An aspartate on one strand of a bacterial putative Se/S carrier protein-like domain-containing protein sets a negative charge among largely hydrophobic neighbours. The binder modelled against this site is a nanobody, numbered sequentially along its chain. All structures and binding effects here are model predictions, untested by experiment.

Target sequence: MKFERYIYLMVRDGLIIFNSVHKVMSAEKYLKSCGVNAKVMPVPRQLSSDCGLALVFPLDELEVTRTVLAEPEYAEHSLYALEAGGEYRLMR

Starting nanobody: QVQLQESGGGLVEAGGSLRLSCLGSGLISEVYRYGWFRQAPGKEREFVASINRHGTITNYADSVKGRFTISRDNAKNTVYLQMSSLKPEDTAVYYCAGKRLIEPLVWGQGTQVTVSS

Here is the predicted structure of the unmutated complex.
Amino acid sequence: MKFERYIYLMVRDGLIIFNSVHKVMSAEKYLKSCGVNAKVMPVPRQLSSDCGLALVFPLDELEVTRTVLAEPEYAEHSLYALEAGGEYRLMR
Amino acid sequence: QVQLQESGGGLVEAGGSLRLSCLGSGLISEVYRYGWFRQAPGKEREFVASINRHGTITNYADSVKGRFTISRDNAKNTVYLQMSSLKPEDTAVYYCAGKRLIEPLVWGQGTQVTVSS
């Protein structure tokens, strides 16, 4: 009911945008194999007018996620944090 | 579907201790962080404590630091809140919550804790 604004007191979500759907799908699989609870979602409209796909993941898992994103095939990406006000903040 | 069921609430004297349990069932693999919230009569529901799925990262509200401990037992799919040095102002309905990606929080039905002076 009235507790959606309290969600950010627990933990924030992170979001990754890649330049291809193939990378989204392969990164999701790789992240899951590393224990990161990642999920595919549409790119939020505030970040792009295009109909694209992104990955959402728990910011608790940021360190493991960054290790995966350092691989050459994932080097071209944008990483965001979802802030308490509902805005996405670029982290890189 | 994820279901959460709290237990362990009751009446306890000030200075006493109580352990709350939150049993998760269903698609609990989707929950990556659990939390406890509480709501006293006439007040807004407030954050108490949270723990990640691995048990390695915990957070506490300032009002309970040093007195309450959140923990979990993954084999039993259960999250605990150990409450110590209880005060009458800790009187509230305590709710377990589960955080999934992009979905609304999953809530239990709540368990009453009453601390008498």

That aspartate is the target's Asp13. Nearby lie a helix bearing Tyr6, Ile7 and Leu9, a loop with Met10 and Val11, and strands carrying Met41, Val56, Phe57 and Pro58. Each round is compared with the working design, the best so far.

## Round 1: Y34N/K99D

The Y34N/K99D variant's predicted affinity falls below that of the starting design. Lys99 in CDR3 forms a salt bridge with the target's Asp13 and packs on Ile7 and Met10, while Tyr34 in CDR1 only grazes Met10. The variant has no reliable pose. Placing a carboxylate opposite Asp13 plausibly causes repulsion, though the two swaps cannot be separated.

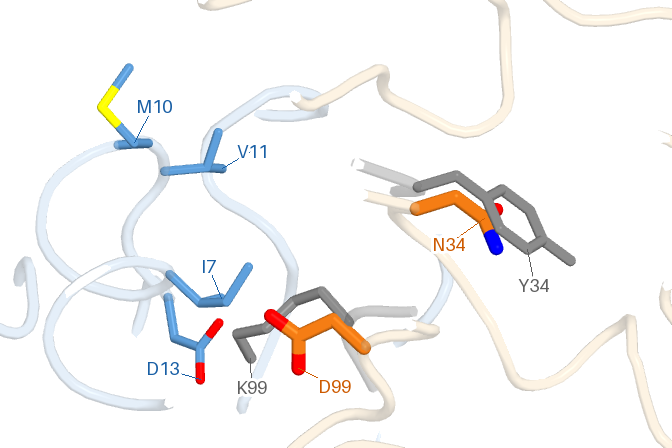
Y34N/K99D near the target's Ile7, Met10, Val11 and Asp13, with old side chains gray, new ones orange and target residues blue. Throughout, dashed lines are the polar contacts of just the one model drawn; a bond that most other predictions lack is treated as absent in the text.

## Round 2: L105Y

Applied to this binder, L105Y is predicted to be detrimental to binding. Leu105 in CDR3 rests against the target's Ile7 and Met10, and with tyrosine the model cannot place the binder confidently. The larger, rigid ring may fit poorly against the helix.

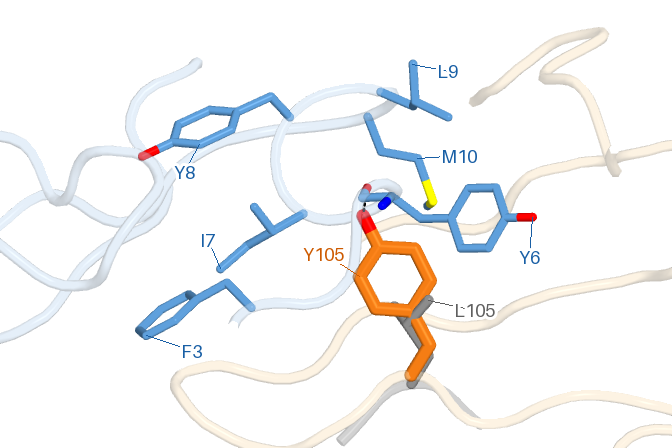
L105Y beside the target's Tyr6, Ile7, Leu9 and Met10.

## Round 3: A97M/E103Q

A97M/E103Q probably makes no real difference to affinity. Both positions lie in CDR3, at the margin of the interface. Ala97 brushes the target's Met10 and Met97 brushes Tyr6, while Gln103 loses the faint contact of Glu103 with Ile7. Packing gained elsewhere, on the target's Phe3, Tyr6 and Asn37, may offset that lost on Met10 and Val11.

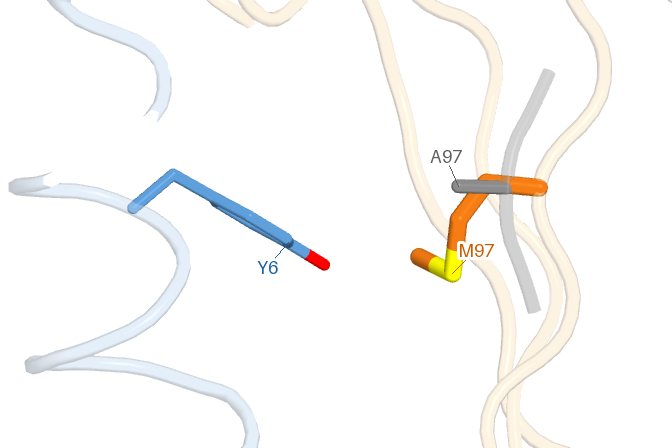
A97M beside the target's Tyr6.

## Round 4: Y32V

Modelling Y32V suggests better binding. Tyr32 in CDR1 packs on the target's Val11 and Pro58 and hydrogen-bonds to Asp13. Valine gives up that bond, keeps Pro58 and trades Val11 for Asn37.

The smaller side chain may let neighbouring loops settle closer: in CDR2, Arg53 gains a hydrogen bond to the target's Asn37 and His54 one to the Gly35 backbone. The binder's Lys99 also reaches Val11, although Leu105 leaves Met10. Y32V enters the working design.

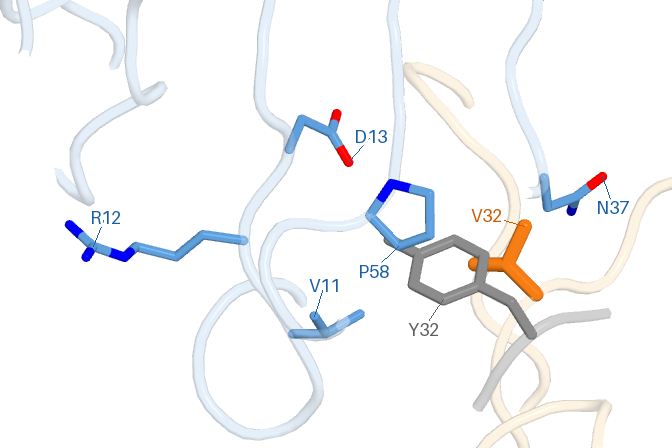
Y32V among the target's Val11, Asp13, Asn37 and Pro58.

## Round 5: E103A

For E103A, the predicted result is a wash. The binder's Glu103 only skims the target's Ile7, and alanine makes no lasting contact. As in round 3, this side chain appears to contribute little, and the swap is not kept.

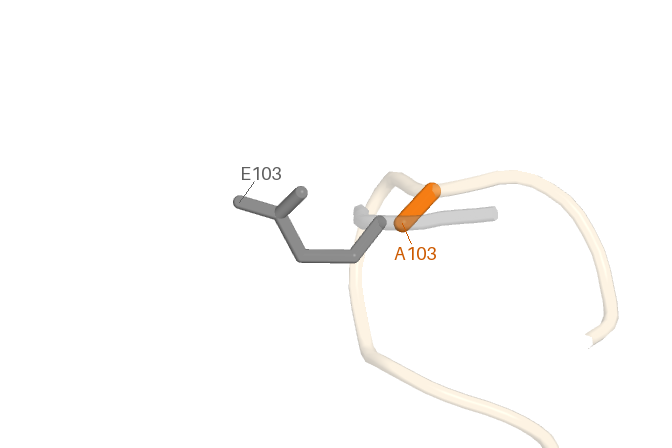
E103A, with no target residue close enough to be drawn.

## Round 6: V31L/K99I

The V31L/K99I variant's computed affinity sinks far below that of the working design. Val31 in CDR1 has no stable contact, whereas Lys99 pairs with the target's Asp13 and lies across Ile7, Met10 and Val11. No dependable pose emerges. Isoleucine cannot form the salt bridge, making it the likelier cause, though this round does not isolate it.

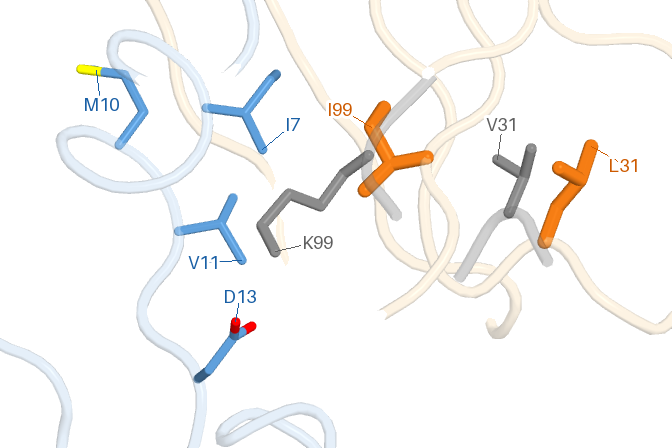
V31L/K99I near the target's Ile7, Met10, Val11 and Asp13.

## Round 7: E103N/L105N

E103N/L105N is predicted to weaken binding. In the working design, Leu105 packs on the target's Glu4, Tyr6 and Ile7, with a backbone hydrogen bond to Glu4. Asn105 still hydrogen-bonds to Glu4 but loses Tyr6, and Asn103 makes no persistent contact. The binder's Ile102 gains the target's Lys39 but loses Val56 and its backbone bond to Asp13. Since position 103 tolerates other swaps, the polar residue at 105 is the more probable liability.

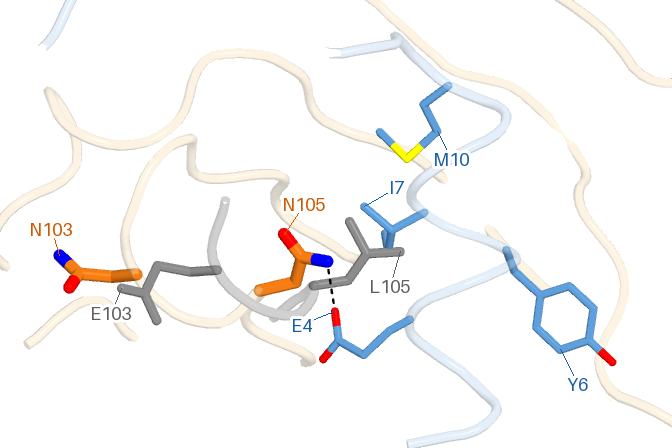
E103N/L105N near the target's Glu4, Tyr6, Ile7 and Met10.

## Round 8: R33L/H54E

R33L/H54E probably brings a large loss in affinity. Arg33 in CDR1 packs on the target's Met10 and Val11, hydrogen-bonds to the Met10 backbone and forms a salt bridge with Asp60. His54 in CDR2 rests on the target's Gly35 and bonds to its backbone. The variant's pose is unresolved. Leucine cannot hydrogen-bond through its side chain, and glutamate adds negative charge near the target's Asp60 and Glu61, so either could be responsible.

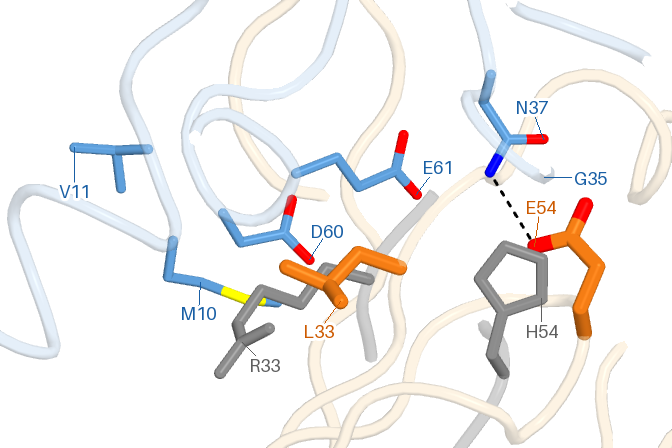
R33L/H54E near the target's Met10, Val11, Gly35, Asp60 and Glu61.

## Round 9: R33D/R53Q

Modelling R33D/R53Q suggests much better binding. Asp33 forfeits the salt bridge to the target's Asp60 but keeps the packing on Met10 and Val11, and its hydrogen bond goes to the backbone of Val11 instead of Met10. In CDR2, Gln53 only grazes the target's Asn37, to which Arg53 was bonded.

New hydrogen bonds join the binder's Asn52 to Asp60, His54 to Glu61 and the Ser29 backbone to Asn37, while Leu105 leaves Glu4. Removing the long arginines may allow this closer polar fit, but neither swap can take sole credit. Both are carried forward.

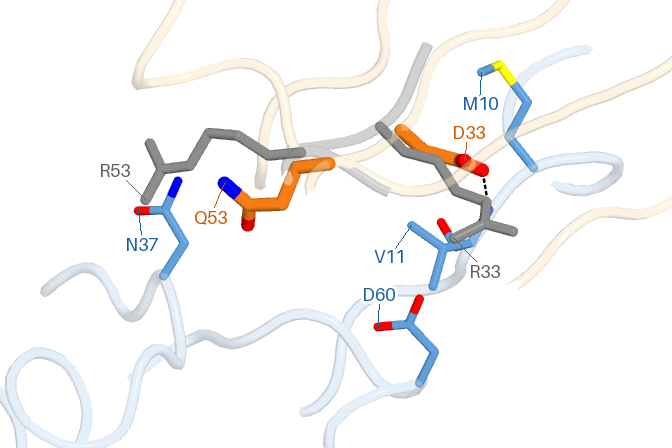
R33D/R53Q near the target's Met10, Val11, Asn37 and Asp60.

## Round 10: V32Y/I102A

For V32Y/I102A, the prediction is impaired binding. The restored Tyr32 regains the target's Val11 and Asp13 at the expense of Asn37. In CDR3, Ala102 keeps Met41 and the backbone bond to Asp13, but loses the packing of isoleucine on Val56. Despite new hydrogen bonds elsewhere, packing on the target's Tyr6, Leu9 and Asp60 also thins. Both swaps may contribute.

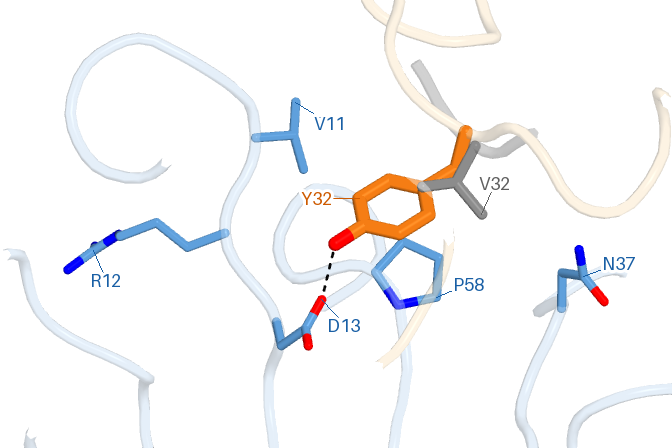
V32Y among the target's Val11, Asp13, Asn37 and Pro58.

## Round 11: I102Q

The I102Q variant's predicted affinity rises above that of the working design. Glutamine retains what isoleucine offered, packing on the target's Met41 and Val56 and a backbone bond to Asp13, and adds side-chain hydrogen bonds to Asp13 and Tyr88. Its methylene groups and amide tip appear to suit a hydrophobic patch with a polar rim. The neighbouring Leu101 gains packing and a backbone bond with the target's Lys39, while Lys99 loses Val11. I102Q is retained.

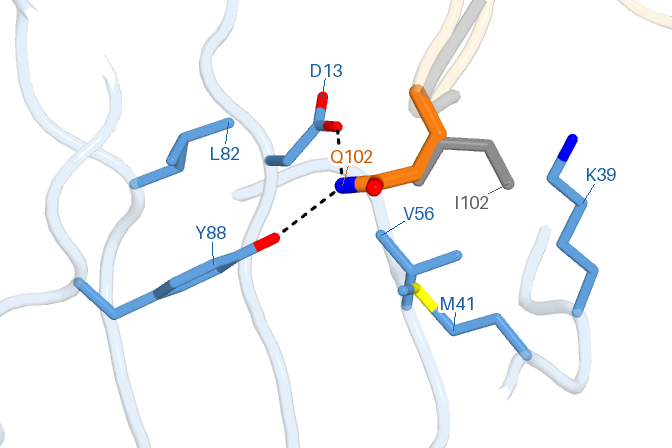
I102Q among the target's Asp13, Lys39, Met41, Val56 and Tyr88.

## Round 12: V32Y

Applied alone, V32Y is predicted to be strongly detrimental. Tyrosine again exchanges the target's Asn37 for Val11 and a hydrogen bond to Asp13. Other hydrogen bonds appear, but in CDR2 His54 loses its bond to the Gly35 backbone and Ile57 leaves Asp60. This mirrors round 4 and suggests that the bulky ring disturbs the seating of CDR2 more than its bond can repay.

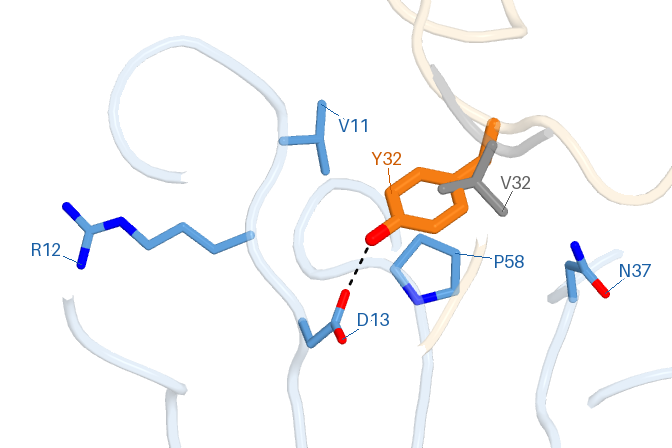
V32Y beside the target's Val11, Asp13, Asn37 and Pro58.

## Round 13: Q102R/L105R

Q102R/L105R probably costs a great deal of affinity. Arg102 keeps the packing and backbone bond of glutamine but lacks its side-chain bonds to the target's Asp13 and Tyr88, despite a charge complementary to Asp13. Arg105 holds Ile7 and bonds to its backbone, yet loses Tyr6 and Met10. The binder's Leu101 also loses its bond to Lys39. Both arginines appear poorly matched, and their separate effects are unknown.

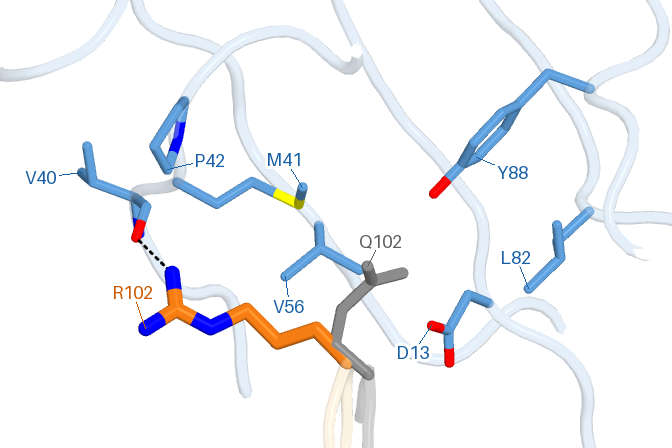
Q102R among the target's Asp13, Met41, Val56 and Tyr88.

## Round 14: P104L

Modelling P104L suggests much poorer binding. Pro104 in CDR3 makes no steady contact, and leucine only brushes the target's Glu4. The losses lie along the loop, where Gln102 gives up its side-chain bonds to the target's Asp13 and Tyr88, and Leu101 its backbone bond to Lys39. Proline restricts backbone rotation, so it probably holds CDR3 in the shape these bonds require.

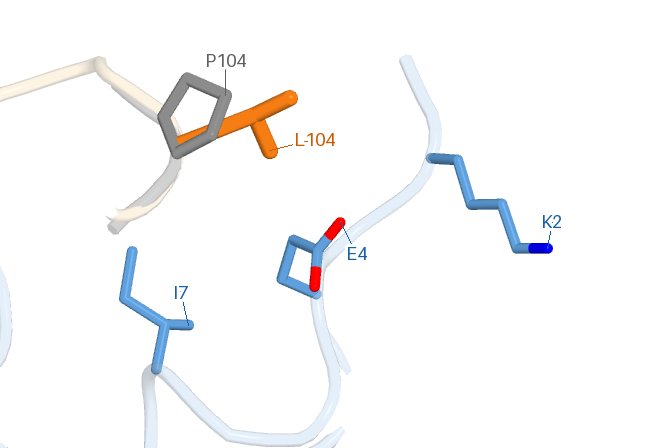
P104L near the target's Lys2, Glu4 and Ile7.

## Round 15: D33G

For D33G, the model predicts a large impairment. Asp33 packs on the target's Met10 and Val11 and bonds to the Val11 backbone, whereas glycine scarcely reaches either residue. Some new contacts form, but the binder's His54 loses its bond to Gly35, and Gln102 its backbone bond to Asp13. Aspartate thus seems to anchor CDR1, offering more than the mere absence of arginine.

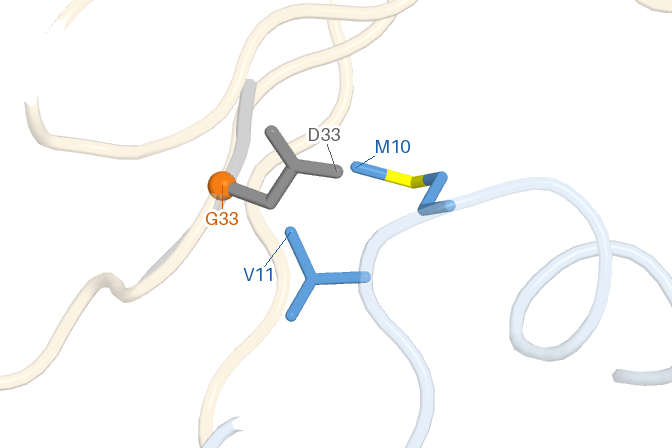
D33G beside the target's Met10 and Val11.

## Round 16: V32K/N52Y

The V32K/N52Y variant's predicted affinity drops far below that of the working design. Val32 sits against the target's Asn37 and Pro58, and Asn52 in CDR2 hydrogen-bonds to Asp60. The variant cannot be positioned with confidence. Both replacements are larger and may crowd the interface, but their effects are not separable.

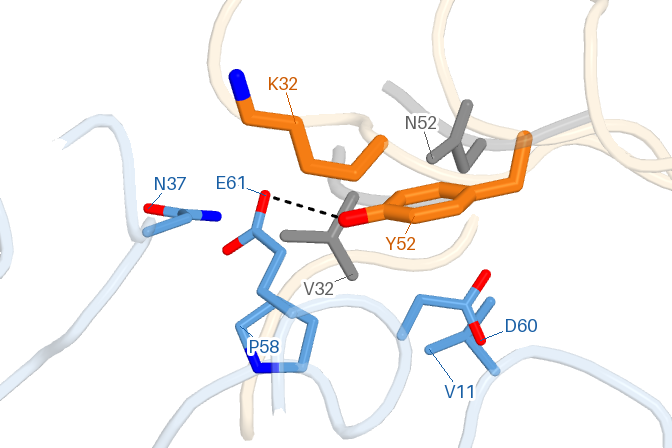
V32K/N52Y near the target's Val11, Asn37, Pro58, Asp60 and Glu61.

## Round 17: Y34F/L101T

Y34F/L101T is predicted to be highly unfavourable for binding. Leu101 in CDR3 packs on the target's Lys39, Val56, Phe57 and Pro58 and makes a backbone bond to Lys39, while Tyr34 in CDR1 has only a glancing contact with Met10. No trustworthy pose results. The shorter, more polar threonine probably underfills this patch, although the lost tyrosine hydroxyl could also matter.

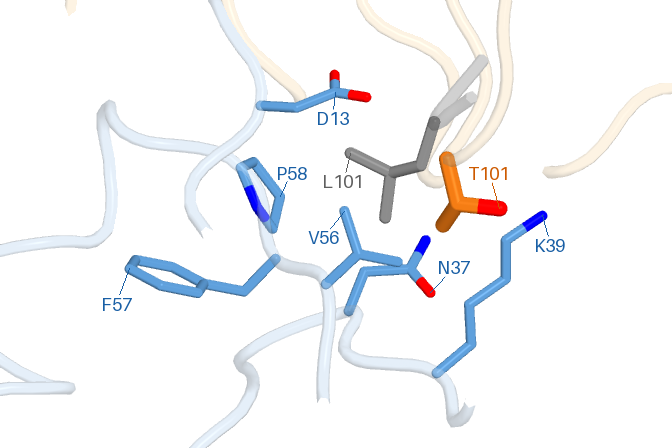
L101T, laid onto the earlier design's pose, near the target's Lys39, Val56, Phe57 and Pro58.

## Round 18: K99I

K99I probably causes a severe loss in affinity. The binder's Lys99 packs on the target's Ile7 and Met10 and pairs with Asp13, and isoleucine leaves the model without a settled pose. This isolates a swap from round 6. Together with round 1, it suggests that the position needs both the reach and the positive charge of lysine.

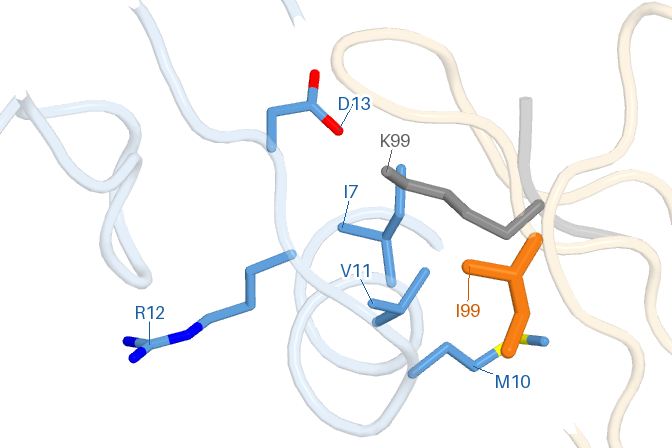
K99I, laid onto the earlier design's pose, near the target's Ile7, Met10, Val11 and Asp13.

## The final design

The best design overall comes from round 11 and carries Y32V/R33D/R53Q/I102Q. It is predicted to bind far better than the starting nanobody, with a confidently modelled interface.

Final sequence: QVQLQESGGGLVEAGGSLRLSCLGSGLISEVVDYGWFRQAPGKEREFVASINQHGTITNYADSVKGRFTISRDNAKNTVYLQMSSLKPEDTAVYYCAGKRLQEPLVWGQGTQVTVSS

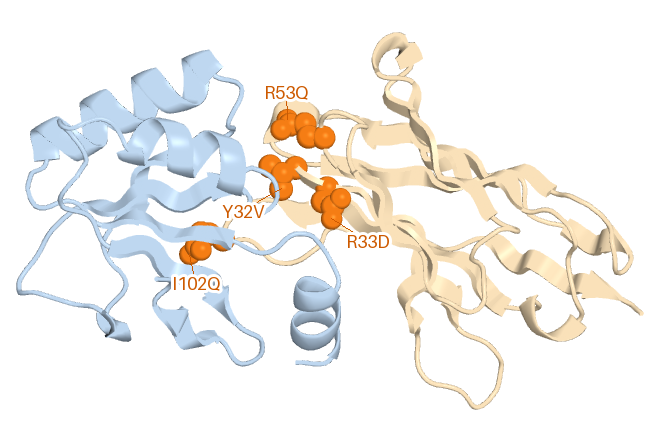
The final complex, with the target pale blue, the binder pale orange and side chains that differ from the start as orange spheres.

## What the target wants

Around the target's Asp13, the predictions favor lysine at binder position 99 for a salt bridge, and glutamine at 102 to bond with Asp13 and Tyr88 while packing on Met41 and Val56. They favor leucine at 101 against Val56 to Pro58, leucine at 105 against Tyr6, Ile7 and Met10, and proline at 104, apparently to shape the loop. Position 103 is comparatively tolerant.

In CDR1, they favor a compact valine at 32 and an aspartate at 33 that bonds to the target's Val11 backbone. In CDR2, the final model uses polar side chains, with Asn52, Gln53 and His54 bonding to the target's Asp60, Asn37, Gly35 and Glu61. The binder's framework residues Phe37, Glu44, Arg45, Phe47 and Trp107, none of them varied, cover the target's helix.

The predictions argue against tyrosine at 32 or 105, glycine at 33, leucine at 104 and loss of the charge at 99. Less certainly, they disfavor polar replacements for either contacting CDR3 leucine. An added hydrogen bond or complementary charge is not expected to help if it displaces the surrounding contacts.